The surface that this antibody Fv came to cover on Gin, the inhibitor of sigma-G from Bacillales, spanned helix, strand and loop, and mixed charged side chains with nonpolar ones.

Target sequence: MVFCPFCEQGVVCKAKVKRLNKVIFICDECDTVWRTPEINDKVDCEPFDIYMEKYGIRGLWSELEDINRNW

Starting design: VH: QVQLQQSGAELVRPGTSVKISCKASGYDFTYYDMGWVKQRPGHGLEWIGDIDPSNGYTNYNEKFKGKATLTADTSSSTAYMQLSSLTSEDSAVYFCATTNFSAIYWGQGTTLTVSS VL: DIQMTQSSSSFSVSLGDRTTITCKASEDIQDLLAWFQQKPGNAPRLLISGATNLRTGVPSRFSGSGSGKDYTLSITSLQTEDVATYYCQQSRSKPYTFGGGTKLEIK

The two are predicted to dock like this:
């Protein structure tokens, strides 16, 4: 398991954005997103709603599939 | 190890078009959006737009819609920016930069001079 | 669009002194703020991301602080290699926008 370095409370999950067929890494507590598996600190990350907004999609977890906490 | 290598300086006449390239190496080209930034003396840095190389999706600063066209070729790991209908206001240094939420790696810059 | 304001366009600072560069956003940017250093003829270099996070390889004399709309880059013990122009950038909402830049000079 990878603990979120941003909020220090959640677990970073590997997930796929269904409509984009893109893999992301997302905290299950604060919805912070990384695009790469390198989850080292509070850098190179953005809120899920901001990430999805660039594609015209609402930042809802129902848009995710293959959610894995032990990646 | 990450490198963004841009095409060379351009000297062009008004009313023409130019295409600037940005070749990426040292990372998976599809992991980050490729952004483009304009720099003129006295005007600072302006974000032009970005492209997601994995699907071709683009976002443009409204100021540059109709001026800039962004494309990407994943087979060559190269992003392109075409600037059309060039005027003296387009004379600047143009940078490509990886963007996630801030520009992490930058190309070396491409100087464009539009001269009549 | 979110406007980013750096109130000073230039400072003259003595070697070894502490200096600060400020950046004000027109609305809350939730710490989605980066600081860049640019020397003439070069591309900008990322120093600080997420308002406070020092990037690998950047000297520890650089630090970032602030929240909401008001952010500060601090340089302690100024060195000659720190002579550059410094820009802030917000990444809260597109279009991403930069401050106008602050040039540091040595007295």
């Amino acid at each position: 398991m990878v603990f979120c370095p941003f909020c220090e409370q959640g677990v970073v999950c590997k997930a796929k954005v269904k409509r984009l067929n893109k893999v992301i890494f997302i905290c299950d507590e604060c919805d912070t997103v990384w695009r790469t598996p390198e989850i080292n600190d509070k850098v190179d990350c953005e809120p899920f709603d901001i990430y999805m907004e660039k594609y015209g999609i609402r930042g809802l977890w129902s848009e995710l599939e293959d959610i894995n906490r032990n990646w | 190890q990450v490198q963004l290598q841009q095409s060379g300086a351009e000297l062009v006449r008004p009313g023409t078009s130019v295409k600037i390239s940005c070749k990426a190496s040292g990372y998976d080209f599809t992991y980050y959006d490729m952004g483009w930034v304009k720099q003129r003396p006295g005007h600072g840095l302006e974000w032009i737009g970005d492209i997601d190389p994995s699907n071709g999706y683009t976002n443009y600063n409204e100021k540059f819609k109709g001026k800039a066209t962004l494309t990407a070729d994943t087979s060559s790991s190269t992003a392109y920016m075409q600037l059309s209908s060039l005027t003296s206001e387009d004379s600047a240094v143009y940078f490509c930069a990886t963007t996630n939420f801030s520009a992490i790696y930058w190309g070396q810059g491409t100087t464009l001079t539009v001269s009549s | 669009d979110i406007q980013m304001t750096q109130s000073s366009s230039s400072f003259s600072v003595s070697l070894g002194d502490r200096t600060t560069i400020t950046c004000k956003a027109s609305e809350d940017i939730q710490d989605l703020l980066a600081w860049f250093q640019q020397k003439p003829g070069n591309a900008p270099r990322l120093l600080i991301s997420g308002a406070t996070n020092l990037r690998t390889g950047v000297p520890s004399r650089f630090s970032g602080s602030g929240s909401g709309k008001d952010y500060t880059l601090s340089i302690t013990s100024l060195q000659t290699e720190d002579v550059a122009t410094y820009y802030c950038q917000q990444s809260r909402s597109k279009p991403y926008t930069f401050g106008g830049g602050t040039k540091l000079e040595i007295k």

All structures, and all verdicts on whether binding rose, fell or held, were computed rather than measured. HC and LC mark the binder's heavy and light chains, each numbered sequentially; residues without either mark are the target's. Each variant was compared with the parent, the best design up to that point.

## Variant 1: HC 31, LC 32

Phenylalanine went in place of HC Tyr31 and asparagine in place of LC Leu32. The starting design had no reliable placement on Gin, so neither old residue had assignable contacts. Binding was predicted to be looser than the parent's, and both replacements were dropped. The variant could not be placed either, leaving no structural explanation.

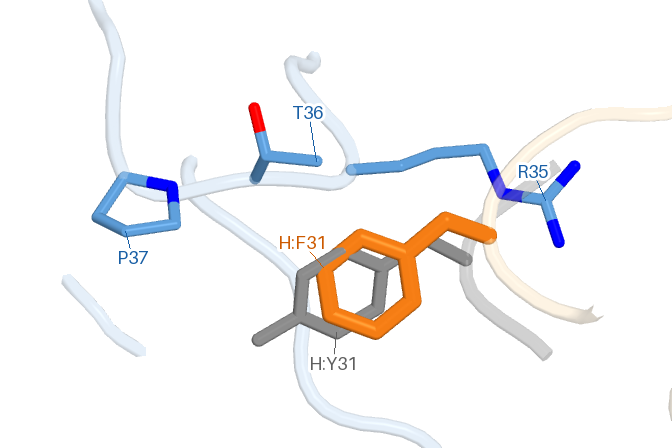
Phenylalanine (orange) in place of HC Tyr31 (gray), with target Arg35, Thr36 and Pro37 in blue. Dashes in these pictures mark polar contacts in a single prediction; the text follows the consensus of the predictions, so the two can differ.

## Variant 2: LC 32, LC 53

Tyrosine went in place of LC Leu32 and phenylalanine in place of LC Asn53, both without known contacts. The pair was expected to improve binding and was carried forward. A defined complex emerged: LC Tyr32 lay against Phe6, Glu46 and Pro47 and hydrogen-bonded to Thr32, while LC Phe53 rested on Lys42. The rings plausibly supplied broader packing surfaces, though their contributions could not be separated.

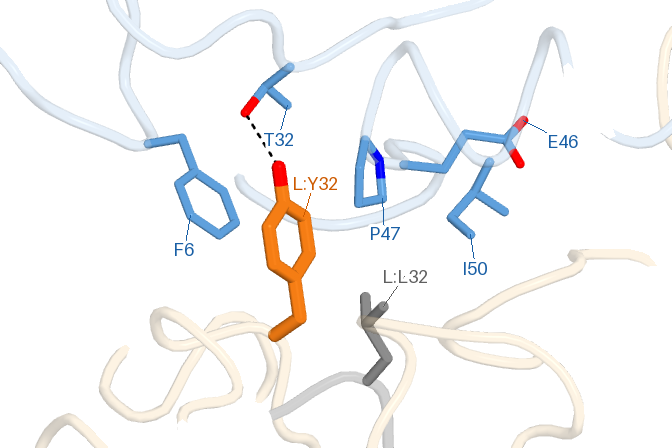
Tyrosine in place of LC Leu32, with target Phe6, Thr32, Glu46 and Pro47.

## Variant 3: HC 51

Leucine was tried in place of HC Ile51, which had no persistent target contact. The replacement was predicted to be detrimental to binding and was discarded. The binder's placement became uncertain; altered side-chain branching may have disturbed the second HC loop indirectly.

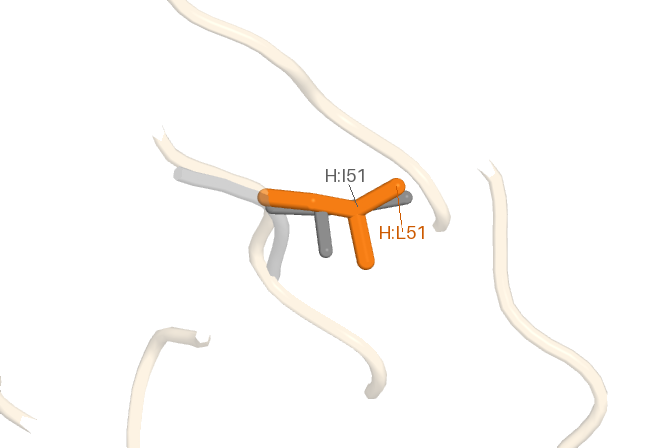
Leucine in place of HC Ile51, with no target residue close enough to draw.

## Variant 4: LC 53

Lysine went in place of LC Phe53, which rested on Lys42. The modelled interaction lost strength, so the parent stayed. No dependable complex remained, perhaps because a packing ring had given way to a positive charge beside a target lysine.

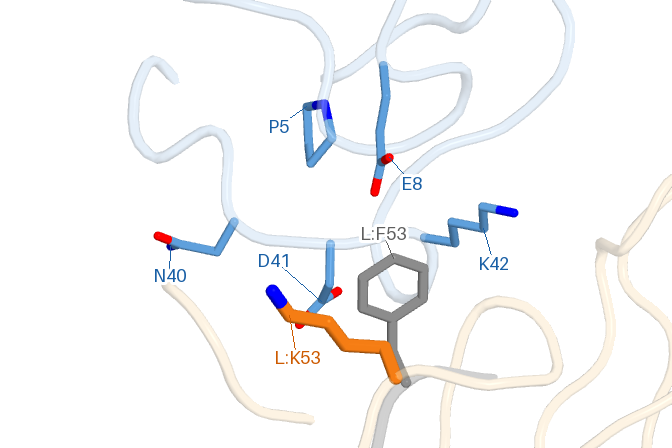
Lysine in place of LC Phe53, with target Pro5, Glu8 and Lys42.

## Variant 5: HC 101, LC 30

Leucine went in place of HC Phe101, which lay across Asp44, Cys45 and Glu46, and valine in place of LC Gln30, which grazed Phe6. Predicted binding was on par with the parent's, and neither was kept. HC Leu101 still met Cys45 and Glu46, and LC Val30 brushed Phe6. Leucine apparently did much of the ring's nonpolar work.

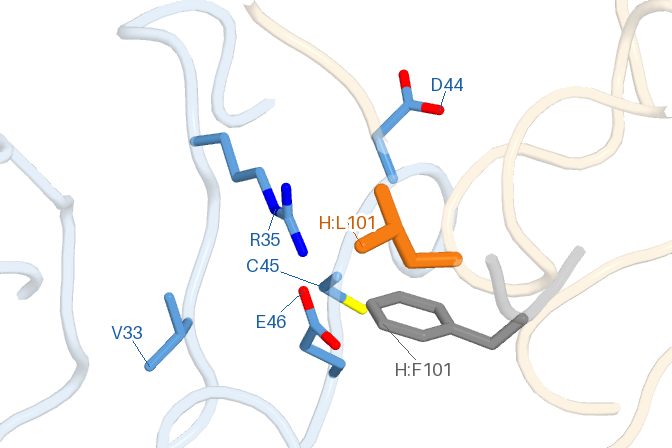
Leucine in place of HC Phe101, with target Asp44, Cys45 and Glu46.

## Variant 6: HC 52, LC 53

Serine went in place of HC Asp52, which salt-bridged Lys22 and hydrogen-bonded to Tyr55, and tyrosine in place of LC Phe53, the partner of Lys42. The pair was expected to weaken binding and was dropped. New contacts could not be assigned. Losing the salt bridge was a plausible cause, but the added ring hydroxyl could also have mattered.

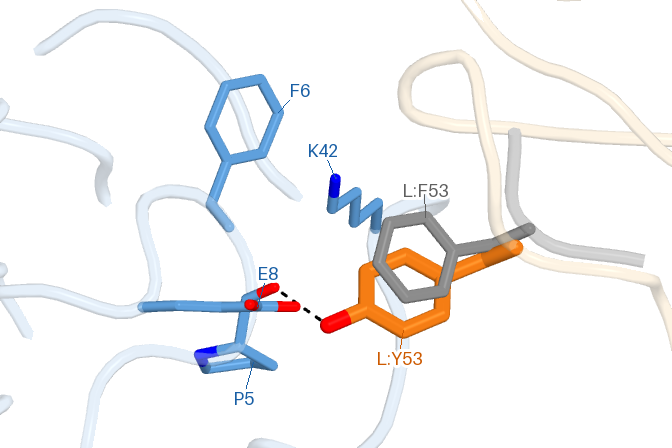
Tyrosine in place of LC Phe53, with target Pro5, Phe6, Glu8 and Lys42.

## Variant 7: HC 31

Histidine was tried in place of HC Tyr31, which leaned on Thr36. It was computed to be neutral for binding and was not adopted. HC His31 only skimmed Arg35. HC Tyr32 left Thr36 and the LC Gly50 backbone lost its hydrogen bond to Lys42, while HC Asn59 gained packing against Lys54, possibly offsetting those losses.

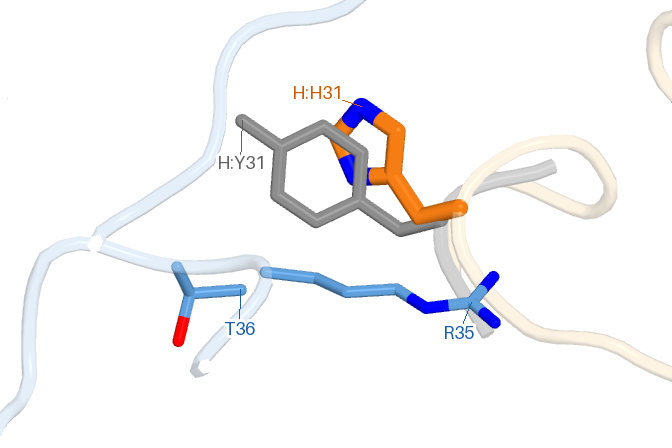
Histidine in place of HC Tyr31, with target Arg35 and Thr36.

## Variant 8: HC 104

Glutamine went in place of HC Ile104, which sat against Val43 and Asp44. The modelled interaction gained strength, making this the parent. HC Gln104 merely grazed Asp44, and HC Tyr32 lost contact with Thr36, so contacts did not explain the gain. A polar side chain may have been better suited beside an acidic residue.

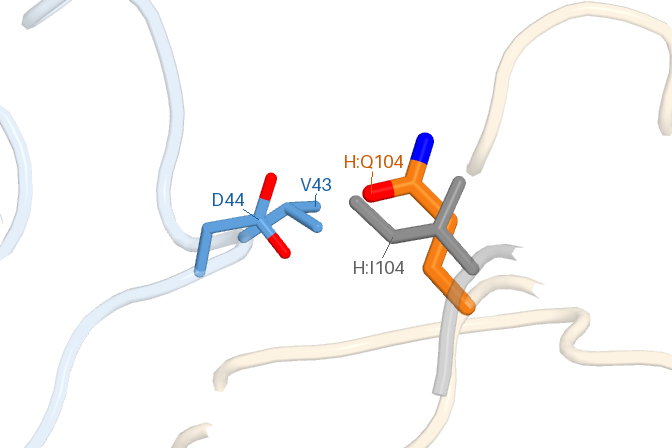
Glutamine in place of HC Ile104, with target Val43 and Asp44.

## Variant 9: HC 99, HC 103

Valine went in place of HC Thr99 and isoleucine in place of HC Ala103; neither old residue consistently touched Gin. Binding was predicted to be far tighter, and both were carried forward. HC Val99 only brushed Arg35 and HC Ile103 made no lasting contact, but the binder shifted. The HC Thr30 backbone gained a hydrogen bond to Lys22, HC Tyr31 reached Pro37 and HC Tyr32 regained Thr36. HC Asp33 and HC Asp50 lost salt bridges to Lys54, and HC Asp52 its hydrogen bond to Tyr55. Together the replacements may have reshaped the third HC loop and reseated the binder.

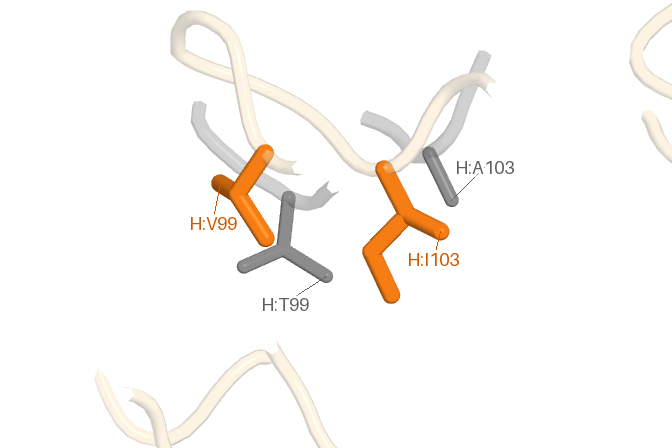
Valine in place of HC Thr99 and isoleucine in place of HC Ala103, with the old binder laid onto the new pose and no target residue close enough to draw.

## Variant 10: HC 31, HC 101

Phenylalanine went in place of HC Tyr31, which covered Thr36 and Pro37, and glutamate in place of HC Phe101, by then nestled against Val33, Trp34, Arg35, Asp44, Cys45, Glu46 and Tyr51. The pair was expected to weaken binding greatly and was rejected. No reliable placement survived. Burying a carboxylate near Asp44 and Glu46 seemed the likelier cause, although it was not tested alone.

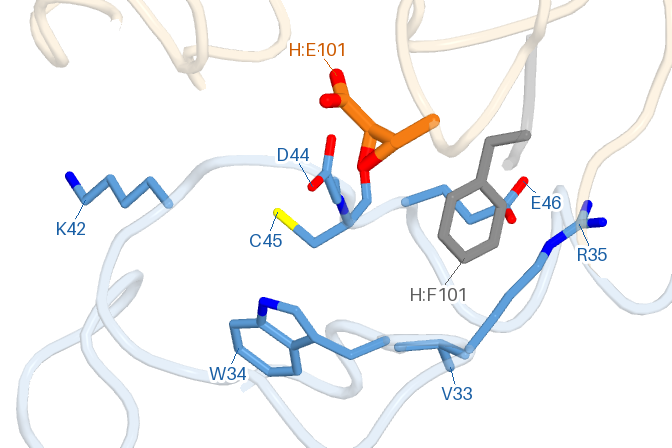
Glutamate in place of HC Phe101, with target Trp34, Arg35, Asp44 and Glu46.

## Variant 11: HC 100

Serine was tried in place of HC Asn100, which lightly touched Arg35 and Asp44. It was predicted to be strongly detrimental to binding, and the parent stayed. Yet HC Ser100 hydrogen-bonded to Asp44, HC Asp33 recovered its salt bridge with Lys54 and HC Asp52 its bond to Tyr55. These added contacts left the loss unexplained.

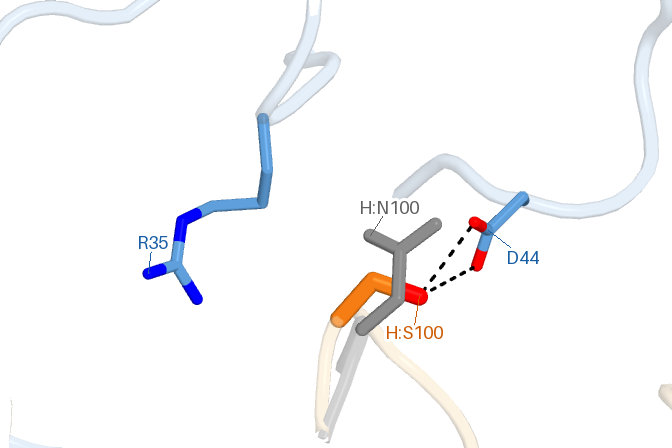
Serine in place of HC Asn100, with target Arg35 and Asp44.

## Variant 12: HC 52

Isoleucine went in place of HC Asp52, which lay against Lys22 and salt-bridged it. The modelled interaction gained strength, and the variant became the parent. HC Ile52 packed among Leu20, Lys22 and Tyr55, while HC Asp33 took up a salt bridge to Lys22, plus packing and a hydrogen bond with Tyr55. Hydrogen bonds from HC Thr30 and HC Ser54 to Lys22 disappeared, as did HC Tyr57's contact with Tyr55. The patch apparently preferred a nonpolar partner, with a neighboring acid satisfying the lysine.

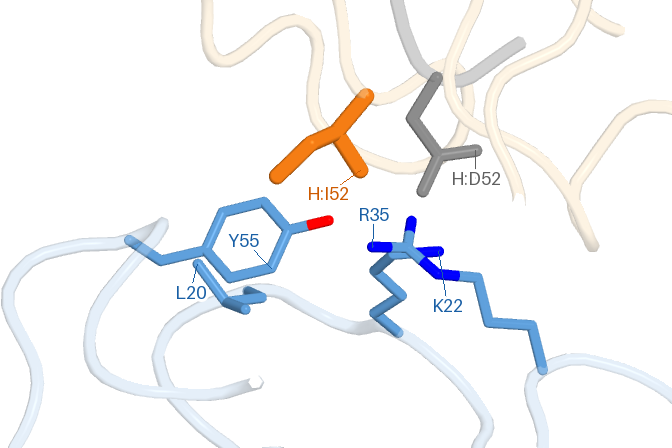
Isoleucine in place of HC Asp52, with target Leu20, Lys22 and Tyr55.

## Variant 13: HC 33

Arginine went in place of HC Asp33, which salt-bridged Lys22 and Arg35 and met Tyr55 through packing and a hydrogen bond. Binding was predicted to be far looser, and the replacement was dropped. The complex became ill-defined, probably because charge reversal turned two attractions into repulsions.

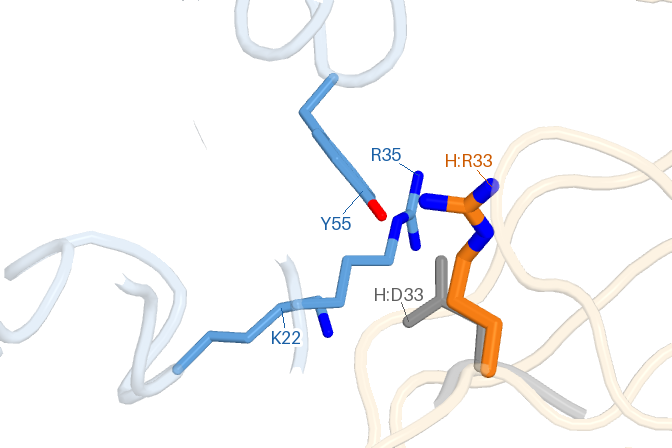
Arginine in place of HC Asp33, laid onto the parent's pose, with target Lys22, Arg35 and Tyr55.

## Variant 14: HC 33, LC 49

Asparagine went in place of both HC Asp33, the partner of Lys22, Arg35 and Tyr55, and framework residue LC Ser49, which grazed Asp44. The pair was expected to weaken binding sharply and was discarded. No contacts could be trusted. Since asparagine keeps aspartate's size, the result suggested that the negative charge mattered, though the LC replacement may have contributed.

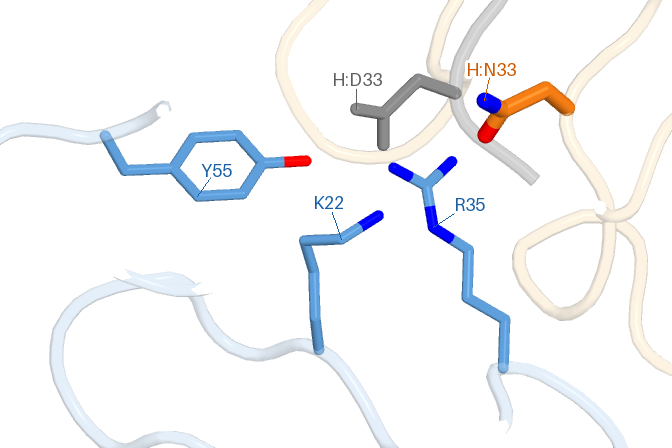
Asparagine in place of HC Asp33, with target Lys22, Arg35 and Tyr55.

## Variant 15: HC 55, HC 100

Arginine went in place of both HC Asn55, which touched Leu20 and hydrogen-bonded to its backbone, and HC Asn100, which rested on Asp44. This was computed to be highly detrimental to binding, and neither was kept. The binder had no settled position. Either long, charged side chain may have crowded a site suited to a compact amide.

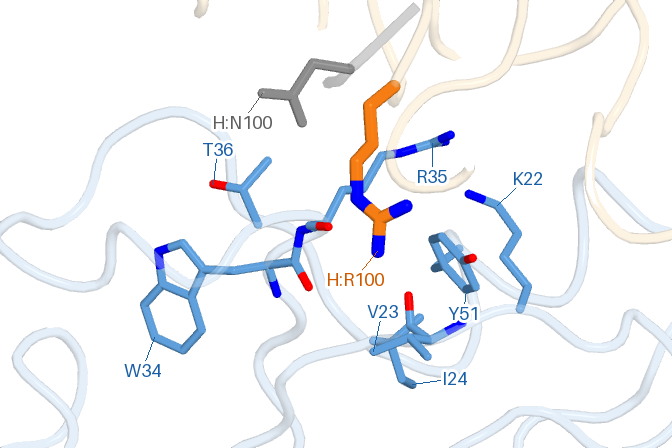
Arginine in place of HC Asn100, laid onto the parent's pose, with target Lys22, Trp34, Arg35 and Tyr51.

## Variant 16: HC 54

Threonine was tried in place of HC Ser54, which made backbone-mediated hydrogen bonds with Asn21. The modelled interaction kept about the same strength, so serine stayed. HC Thr54 packed against Asn21 and bonded to the backbones of Leu20 and Asn21, while HC Asn55 gained a bond to the Arg19 backbone. Retaining a small hydroxyl side chain probably preserved the fit.

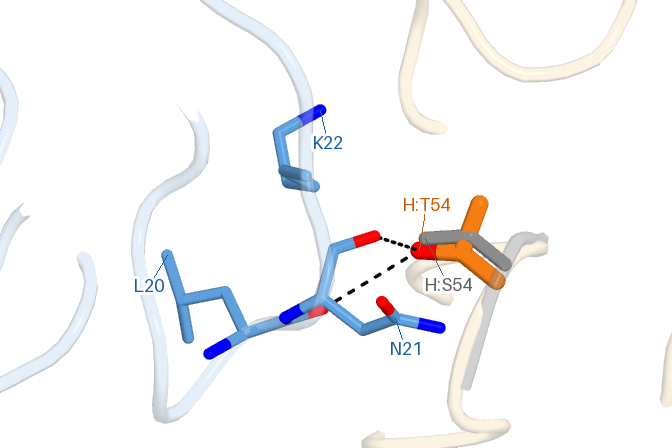
Threonine in place of HC Ser54, with target Leu20, Asn21 and Lys22.

## Variant 17: HC 54

Tyrosine went in place of HC Ser54, still hydrogen-bonded to Asn21. Binding was predicted to be looser, and the replacement was dropped. HC Tyr54 lay against Asn21 without those bonds, and HC Asn55 lost its packing against Leu20. The ring likely carried the hydroxyl too far from the target backbone.

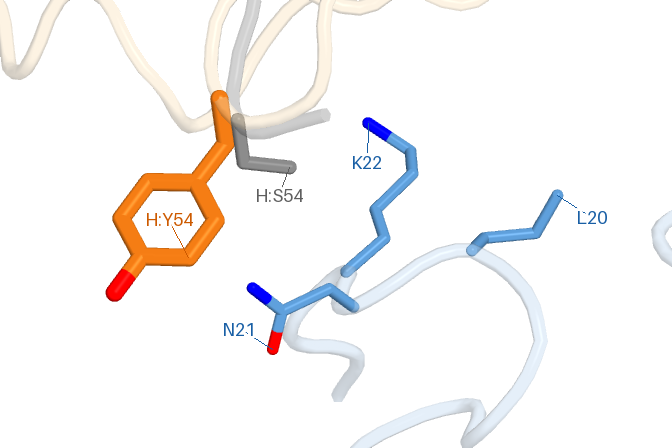
Tyrosine in place of HC Ser54, with target Leu20, Asn21 and Lys22.

## The resulting design

Variant 12 was the best overall, with predicted binding far better than the start's. It carried HC Ile52, HC Val99, HC Ile103, HC Gln104, LC Tyr32 and LC Phe53.

Final design: VH: QVQLQQSGAELVRPGTSVKISCKASGYDFTYYDMGWVKQRPGHGLEWIGDIIPSNGYTNYNEKFKGKATLTADTSSSTAYMQLSSLTSEDSAVYFCATVNFSIQYWGQGTTLTVSS VL: DIQMTQSSSSFSVSLGDRTTITCKASEDIQDYLAWFQQKPGNAPRLLISGATFLRTGVPSRFSGSGSGKDYTLSITSLQTEDVATYYCQQSRSKPYTFGGGTKLEIK

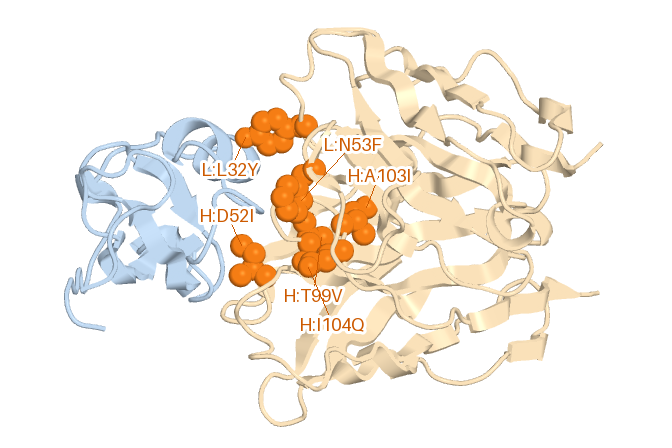
The final complex, with the target pale blue, the binder pale orange and side chains that differ from the start as orange spheres.

The predictions favored an acid at HC 33 facing Lys22 and Arg35, a nonpolar side chain at HC 52 against Leu20, Lys22 and Tyr55, and a hydrophobic one at HC 101 across Asp44 to Glu46. They also favored a small hydroxyl residue at HC 54 and retention of the asparagines at HC 55 and HC 100. The branched nonpolar pair at HC 99 and HC 103, and glutamine at HC 104, were preferred despite little direct contact.

On the LC, the predictions favored two aromatics, which ended with LC Tyr32 against Glu46 and Ile50 and LC Phe53 against Val43. The unchanged LC Arg55 and LC Arg92 added salt bridges to Asp44 and Glu53, respectively.

The computed results argued against positive charge at HC 33 or LC 53, a large ring at HC 54, leucine at HC 51 and serine at HC 100. Less certainly, because they came from paired replacements, they also argued against neutralizing HC 33, an acid at HC 101, and arginine at HC 55 or HC 100.